# Mutating a nanobody against a YokE-like PH domain

The target is a YokE-like PH domain-containing protein from Bacillaceae, and the sequence here may be one domain of it.

Target sequence: MEILANLPYIIITRSIENNIQFQREEEHEITLSSQQVCTSFDSFLLDEVLDISYRFFSKDMGFLYLHTTKGMHAYAVKTSPKPFIEKFKSIK

The site lies mostly on beta strands, where aromatic and aliphatic side chains sit among polar and charged ones. The binder is a nanobody.

Starting sequence: QVQLQESGGGLVQPGGSLRLSCAASGFTFDNAILSWVRQAPGEGREWVSSIYVDTGSTLYADSVKGRFTIARDNVKNTLYLLMDSLKSDDTAVYYCARLDLELGELSWGQGTQVTVSS

Computed backbone of the complex, before any changes:
């Protein structure tokens, strides 16, 4: 399956070490192919993704929204999602 | 109607500390991302910190890590930014913002001025 676009996003994970809880930032990717949009934990057929939008606090931090038939899914992003959104719209 | 009001800004010397507050009305904080964003004169907006209300997870810009702490009080509907070891580069208007995760709605406060100058 050919990857047409990707977009890095941030997941915050928690772990317990020596009875102390701490958090870590992990970088993951949303990928777009001709058939689906995939994240680390979910995949959506293109027909299931109704729209992709974003809300930015600044050029360096915002949230991308996948508007899907299964609900809205928000992803923290630190880079512009504009190229990813444009590629998605070009193949819909 | 969501309303956000920042306070606690002021003039402080380098190395000093301030606590900013953001009082919220017209909503509860749940199912949201709360953020601090700053803007210096003539500059674009710079994200500072965020907190996920439901999980308590926090994110910080590299420029403020170790010096700033974001916190919330859901009983008072108040977001805080504790700023330590302030530098002249921290001079800006500081805005709080709320992103509603369910509706994707973004709301901004009016801002509070922080000036770090010797």
């Amino acid at each position: 399956m050919e990857i047409l676009a990707n977009l890095p996003y941030i997941i915050i994970t928690r772990s317990i070490e020596n009875n102390i809880q701490f958090q870590r930032e992990e970088e993951h990717e949303i990928t777009l192919s001709s058939q689906q949009v995939c994240t680390s934990f979910d995949s959506f057929l293109l027909d299931e993704v109704l729209d992709i939008s974003y809300r930015f606090f600044s050029k360096d931090m915002g949230f991308l929204y996948l508007h899907t038939t299964k609900g809205m899914h928000a992803y923290a992003v630190k880079t512009s999602p504009k190229p990813f959104i444009e590629k998605f719209k070009s193949i819909k | 109607q969501v309303q956000l009001q920042e306070s606690g800004g002021g003039l402080v010397q380098p190395g000093g500390s301030l606590r900013l507050s953001c009082a919220a009305s017209g909503f509860t904080f749940d199912n949201a991302i709360l953020s601090w964003v700053r803007q210096a004169p003539g500059e674009g907006r710079e994200w500072v910190s965020s907190i996920y209300v439901d999980t308590g997870s926090t994110l910080y810009a590299d420029s403020v890590k170790g010096r700033f702490t974001i916190a919330r009080d859901n009983v008072k509907n108040t977001l805080y930014l504790l700023m330590d070891s302030l530098k002249s580069d921290d001079t800006a208007v500081y805005y709080c913002a709320r992103l509603d995760l369910e509706l994707g709605e973004l709301s901004w406060g009016q801002g509070t001025q922080v000036t770090v100058s010797s």

Numbering runs sequentially along each chain, without an antibody scheme. At the start, binder CDR2 lies against target I12, R14 and Q23, and CDR3 meets target R55, F63 and Y65. Residues from CDR1, CDR3 and the framework surround target F57.

All structures and outcomes here come from computational prediction, and none is a laboratory measurement. Every mutation is in the binder, and each mutant is built on and compared with the best design so far, called the template.

(1) T58S changes a CDR2 threonine that hydrogen-bonds to target Q23 through both backbone and side chain. The mutation is predicted to be neutral, and the template stays. Serine keeps only the backbone bond here, suggesting that the side-chain bond adds little.

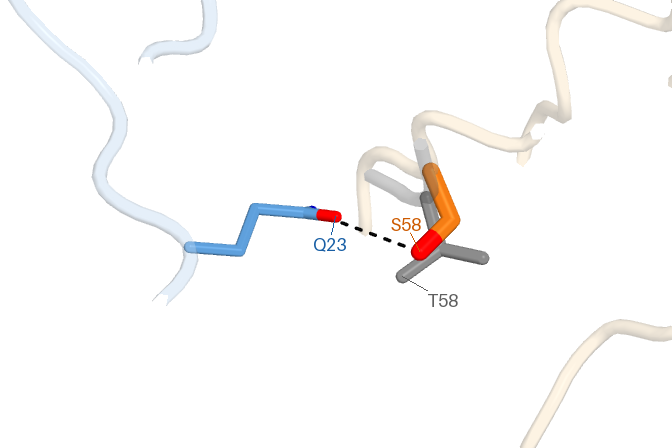
T58S beside target Q23, with the old side chain gray, the new one orange and the target blue. Here and below, any dashes link polar atoms that lie close in one sampled model; a bond that most other predictions lack is treated as absent in the text.

(2) L59F replaces a CDR2 leucine resting against target I12 and E25. The mutant is predicted to bind far worse and cannot be placed reliably on the target. A rigid ring may not fit among the present neighbors.

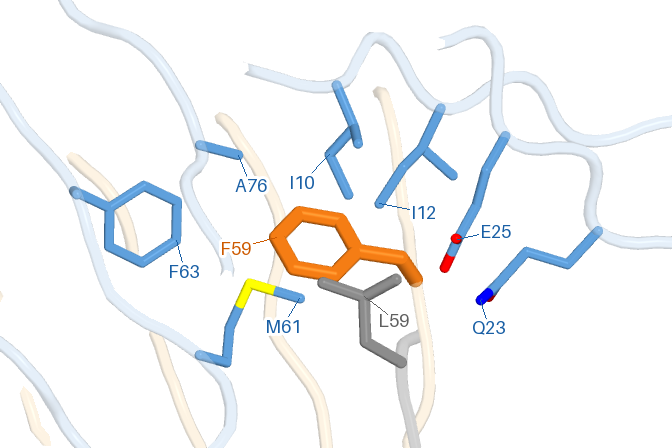
L59F with target I12, E25, F63 and nearby residues.

(3) S35M alters a CDR1 serine touching target F57, and D100Y alters a CDR3 aspartate whose backbone bonds to target Y65. The pair is predicted to be strongly deleterious. No dependable complex emerges; either larger side chain could crowd the interface.

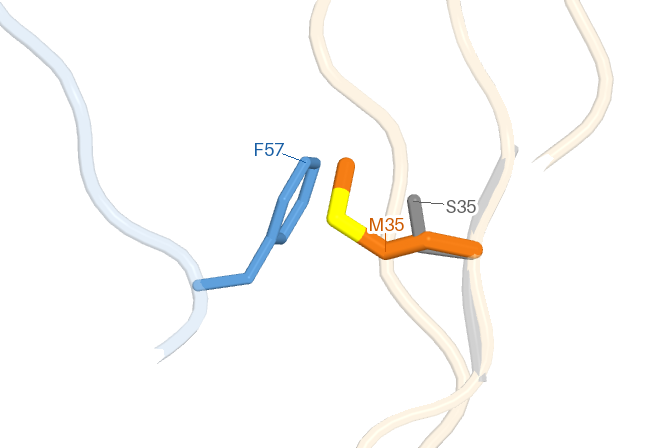
S35M near target F57, with the mutant laid onto the template's pose.

(4) S57L and T58S change adjacent CDR2 residues, which touch target I12 and hydrogen-bond to target Q23, respectively. This mutant outperforms the template in silico and replaces it. Binder L57 reaches across target I12, R14 and Q23, while binder S58 keeps both bonds. Since T58S alone is neutral, leucine's broader packing is the likely source of the gain.

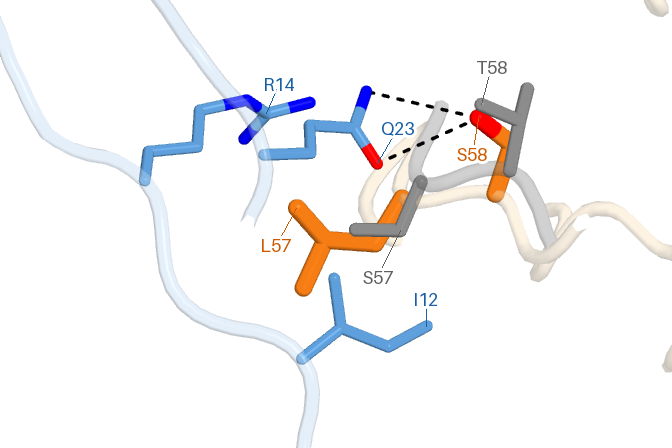
S57L and T58S with target I12, R14 and Q23.

(5) In CDR2, Y52V removes a ring lying against target I12 and F63, while G56L replaces a glycine that grazes target R14 and Q23. Predicted binding is far worse, with no trustworthy placement. Lost aromatic packing, new bulk in the loop, or both could be responsible.

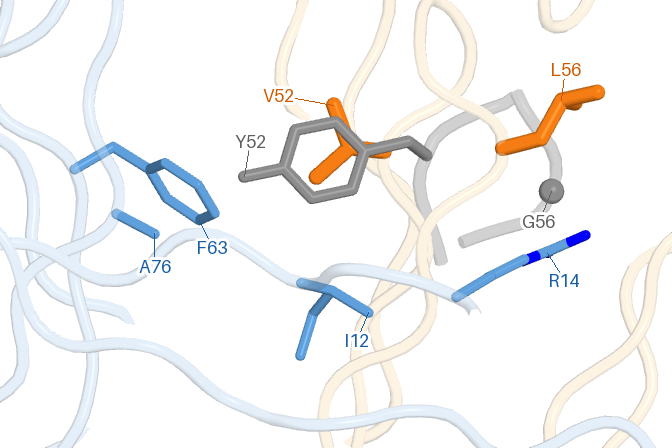
Y52V and G56L with target I12, R14, F63 and A76.

(6) E102R reverses the charge of a CDR3 residue that just brushes target M72. The change is predicted to be neutral and is not kept. Arginine makes equally scant contact, so charge seems to matter little at this edge.

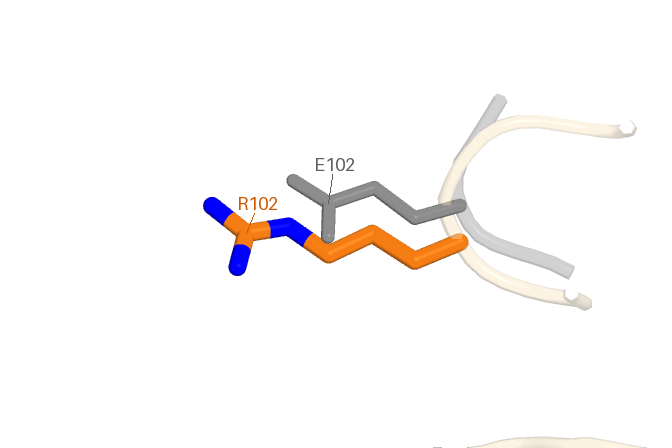
E102R, with no target residue close enough to draw.

(7) Y52R alone replaces the CDR2 tyrosine on target I12 and F63. The mutant underperforms by a wide margin in silico, and its position on the target becomes uncertain. A flexible, charged chain is probably a poor substitute for a flat ring on this hydrophobic patch.

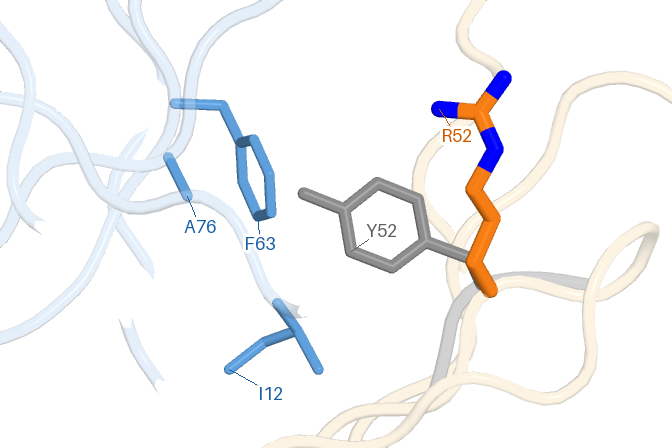
Y52R with target I12, F63 and A76.

(8) I33L changes a CDR1 contact with target F63, Y52L removes the CDR2 ring on target I12 and F63, and T55D alters a CDR2 residue whose backbone bonds to target R14. Together they are predicted to be highly deleterious, leaving no reliable contacts to inspect. Losing the tyrosine is a plausible cause, though the other mutations may contribute.

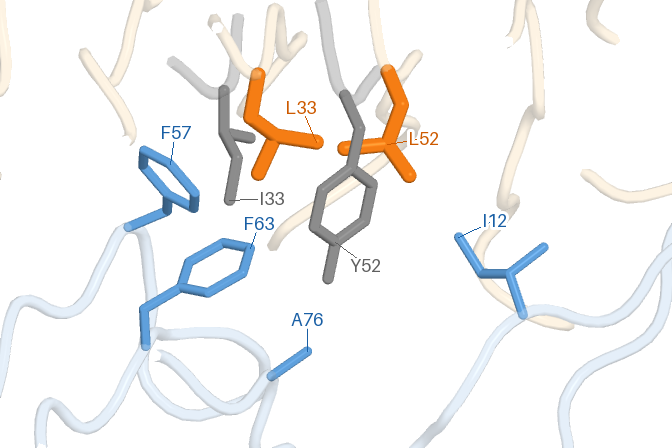
I33L and Y52L with target I12, F57, F63 and A76.

(9) F29S shrinks a CDR1 phenylalanine that has no consistent contact with the target. The mutant is predicted to bind about as well as the template, which is retained. Serine also makes no lasting contact, which probably explains the indifference.

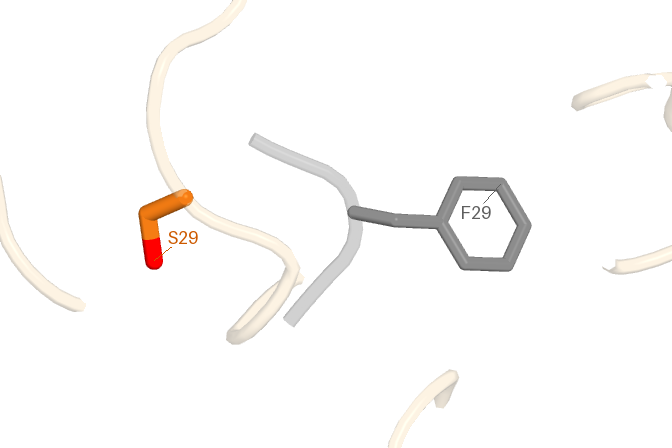
F29S, with the old binder laid onto the new pose and no target residue near enough to draw.

(10) I33L and L106Y change a CDR1 isoleucine on target F63 and a CDR3 leucine on target F57. In silico, the pair underperforms severely and yields no convincing complex. Tyrosine may be too large beside target F57, but its effect cannot be separated from the altered branching at position 33.

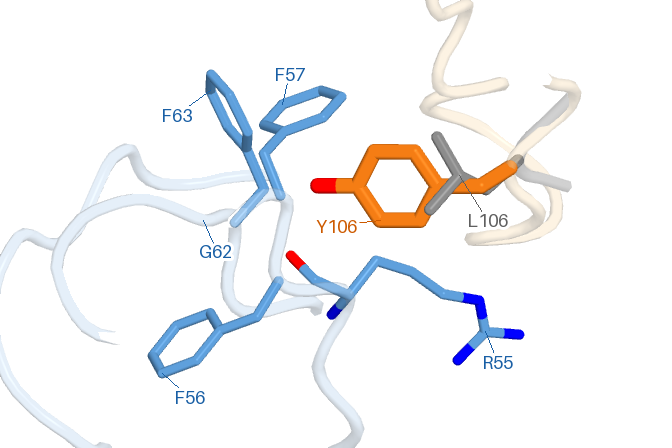
L106Y near target R55, F57 and F63, with the mutant laid onto the template's pose.

(11) S58N replaces the CDR2 serine bonded to target Q23, and L99F enlarges a CDR3 leucine nestled among target R55, F57, F63 and Y65. The mutant is predicted to bind much worse, and its arrangement is unresolved. So enclosed a position may lack room for a ring, although S58N is not ruled out.

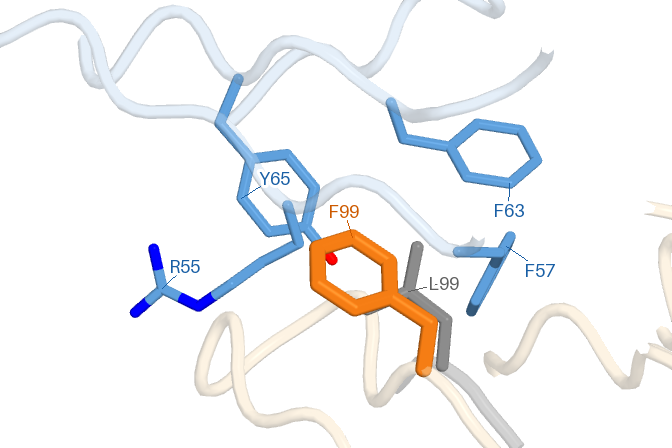
L99F with target R55, F57, F63 and Y65.

(12) In CDR3, A97W replaces an alanine against target F57, and G104V replaces a glycine whose backbone bonds to target R55. The combination is predicted to be strongly deleterious, with no credible docked structure. Tryptophan could overfill the space around target F57, or valine's branching could strain the loop.

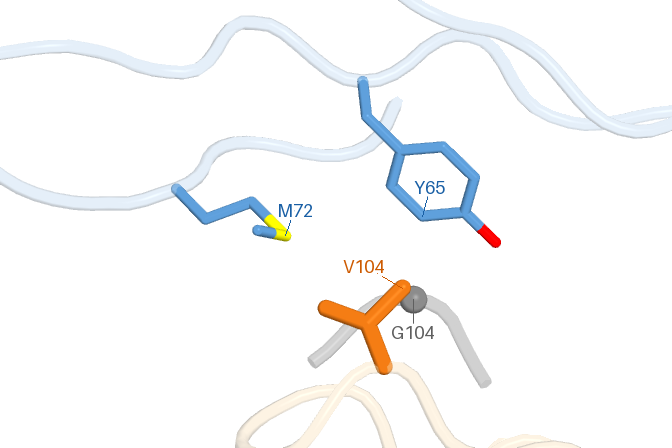
G104V with target Y65 and M72.

(13) L57S trims the CDR2 leucine on target I12, R14 and Q23. In CDR3, G104F replaces the glycine bonded to target R55, and L106I reshapes a contact with target F57. The mutant is predicted to bind better, and all three mutations enter the template. Binder F104 keeps the backbone bond and adds packing against target S53, Y54, R55, F63 and Y65. Binder I106 touches target R55 and F57, while binder S57 retains only target I12. The CDR3 gains plausibly outweigh the CDR2 loss, but no mutation is isolated.

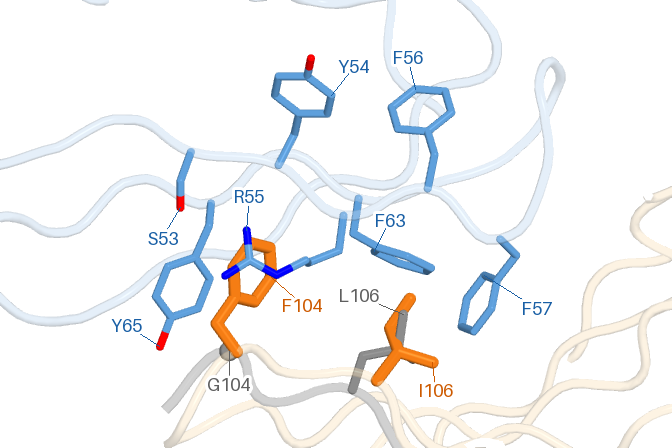
G104F and L106I with target S53, R55, F57, Y65 and their neighbors.

(14) Y52R and L59Y change CDR2 residues that share target I12 and also touch target F63 and E25, respectively. F104L removes the CDR3 ring spanning target S53, Y54, R55, F63 and Y65. The mutant underperforms in silico. Binder R52 leaves target I12 but keeps F63 and bonds to the target A74 backbone. Binder Y59 spreads over target I10, I12, M61, F63 and A76, perhaps using room vacated by the old tyrosine. Binder L104 reaches only target R55 and Y65. Elsewhere, binder V37 loses target F57, and binder K65 approaches the similarly charged target K78. Lost packing and repulsion may together outweigh the new contacts.

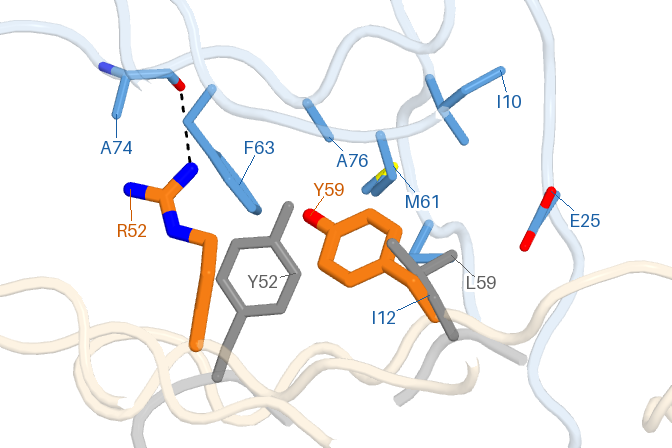
L59Y and Y52R with target I10, I12, E25, M61, F63, A74 and A76.

(15) In CDR3, L101N replaces a leucine whose backbone bonds to target Y65, and I106L changes the isoleucine on target R55 and F57. Binding is predicted to be far worse, and no placement is dependable. Earlier templates tolerate L106, so the polar asparagine is the likelier cause, though it is not tested alone.

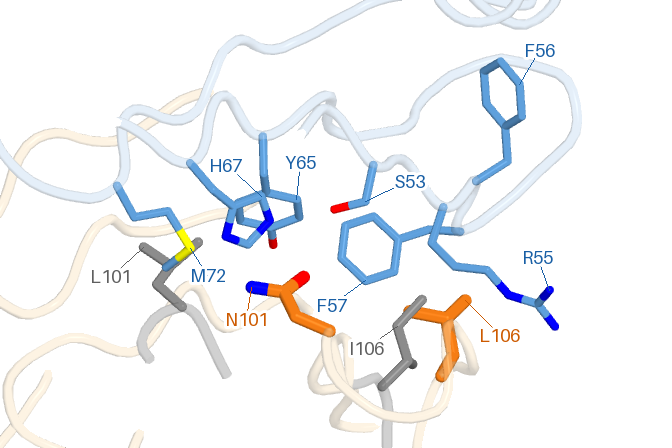
I106L and L101N with target R55, F57, Y65, H67 and nearby residues.

(16) In CDR2, Y52F removes the hydroxyl from the ring on target I12 and F63, and S57I enlarges a serine touching target I12. E102P changes a CDR3 residue that skims target Y65 and M72. The set is predicted to be deleterious. Binder F52 keeps only target F63, binder I57 still touches target I12, and binder P102 grazes target Y65. Binder L59 also loses target E25. Thinner CDR2 packing or a proline-stiffened CDR3 could explain the decline.

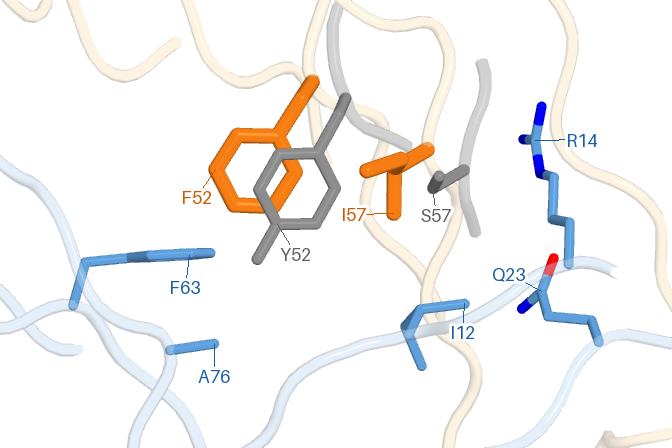
S57I and Y52F with target I12, R14, Q23, F63 and A76.

(17) F104E puts an acid in place of the CDR3 ring on target S53, Y54, R55, F63 and Y65. The mutation is predicted to be beneficial and is kept. Glutamate hydrogen-bonds to target S53 and H67, while preserving the backbone bond to target R55 and packing against target Y65. This partly polar corner appears to reward hydrogen bonds more than broad hydrophobic coverage.

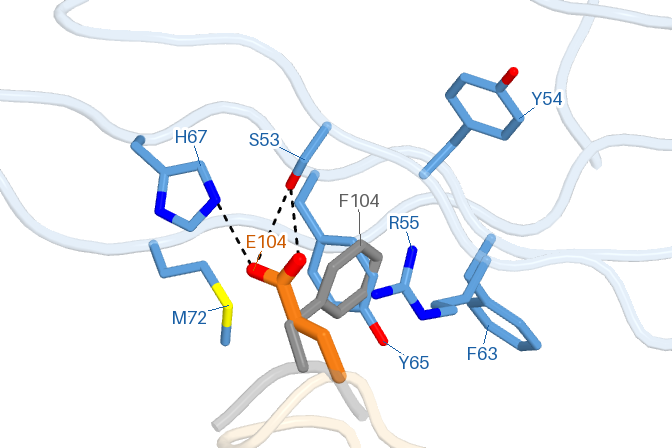
F104E with target S53, R55, Y65, H67 and surrounding residues.

Mutant 17 is the best design overall. It differs from the start by T58S, G104E and L106I, has a confidently modelled interface, and is predicted to bind far better than the starting nanobody.

Final sequence: QVQLQESGGGLVQPGGSLRLSCAASGFTFDNAILSWVRQAPGEGREWVSSIYVDTGSSLYADSVKGRFTIARDNVKNTLYLLMDSLKSDDTAVYYCARLDLELEEISWGQGTQVTVSS

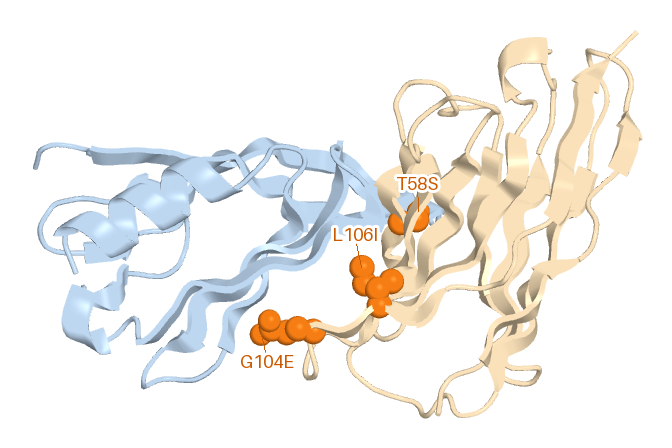
The final complex, with the target pale blue, the binder pale orange and side chains that differ from the start as orange spheres.

The predictions favor a close-fitting, mostly hydrophobic cradle around target F57 and F63, formed by binder I33, S35, V37, A97, L99, L101, I106 and W108. Small residues at 35 and 97 and aliphatic ones at 99, 101 and 106 look safest. Mutants that enlarge 35, 97, 99 or 106, or make 101 polar, all fare poorly, although each carries a second mutation.

In CDR2, the predictions favor tyrosine at 52 and leucine at 59, both against target I12. Position 58 accepts serine or threonine opposite target Q23. Leucine at 57 appears helpful, though the best design has serine. In CDR3, the clearest preference is glutamate at 104, reaching target S53 and H67, while binder positions 29 and 102 tolerate the single changes tried. For predicted binding, the main things to avoid are losing binder Y52 and forcing rings into positions that are already well packed.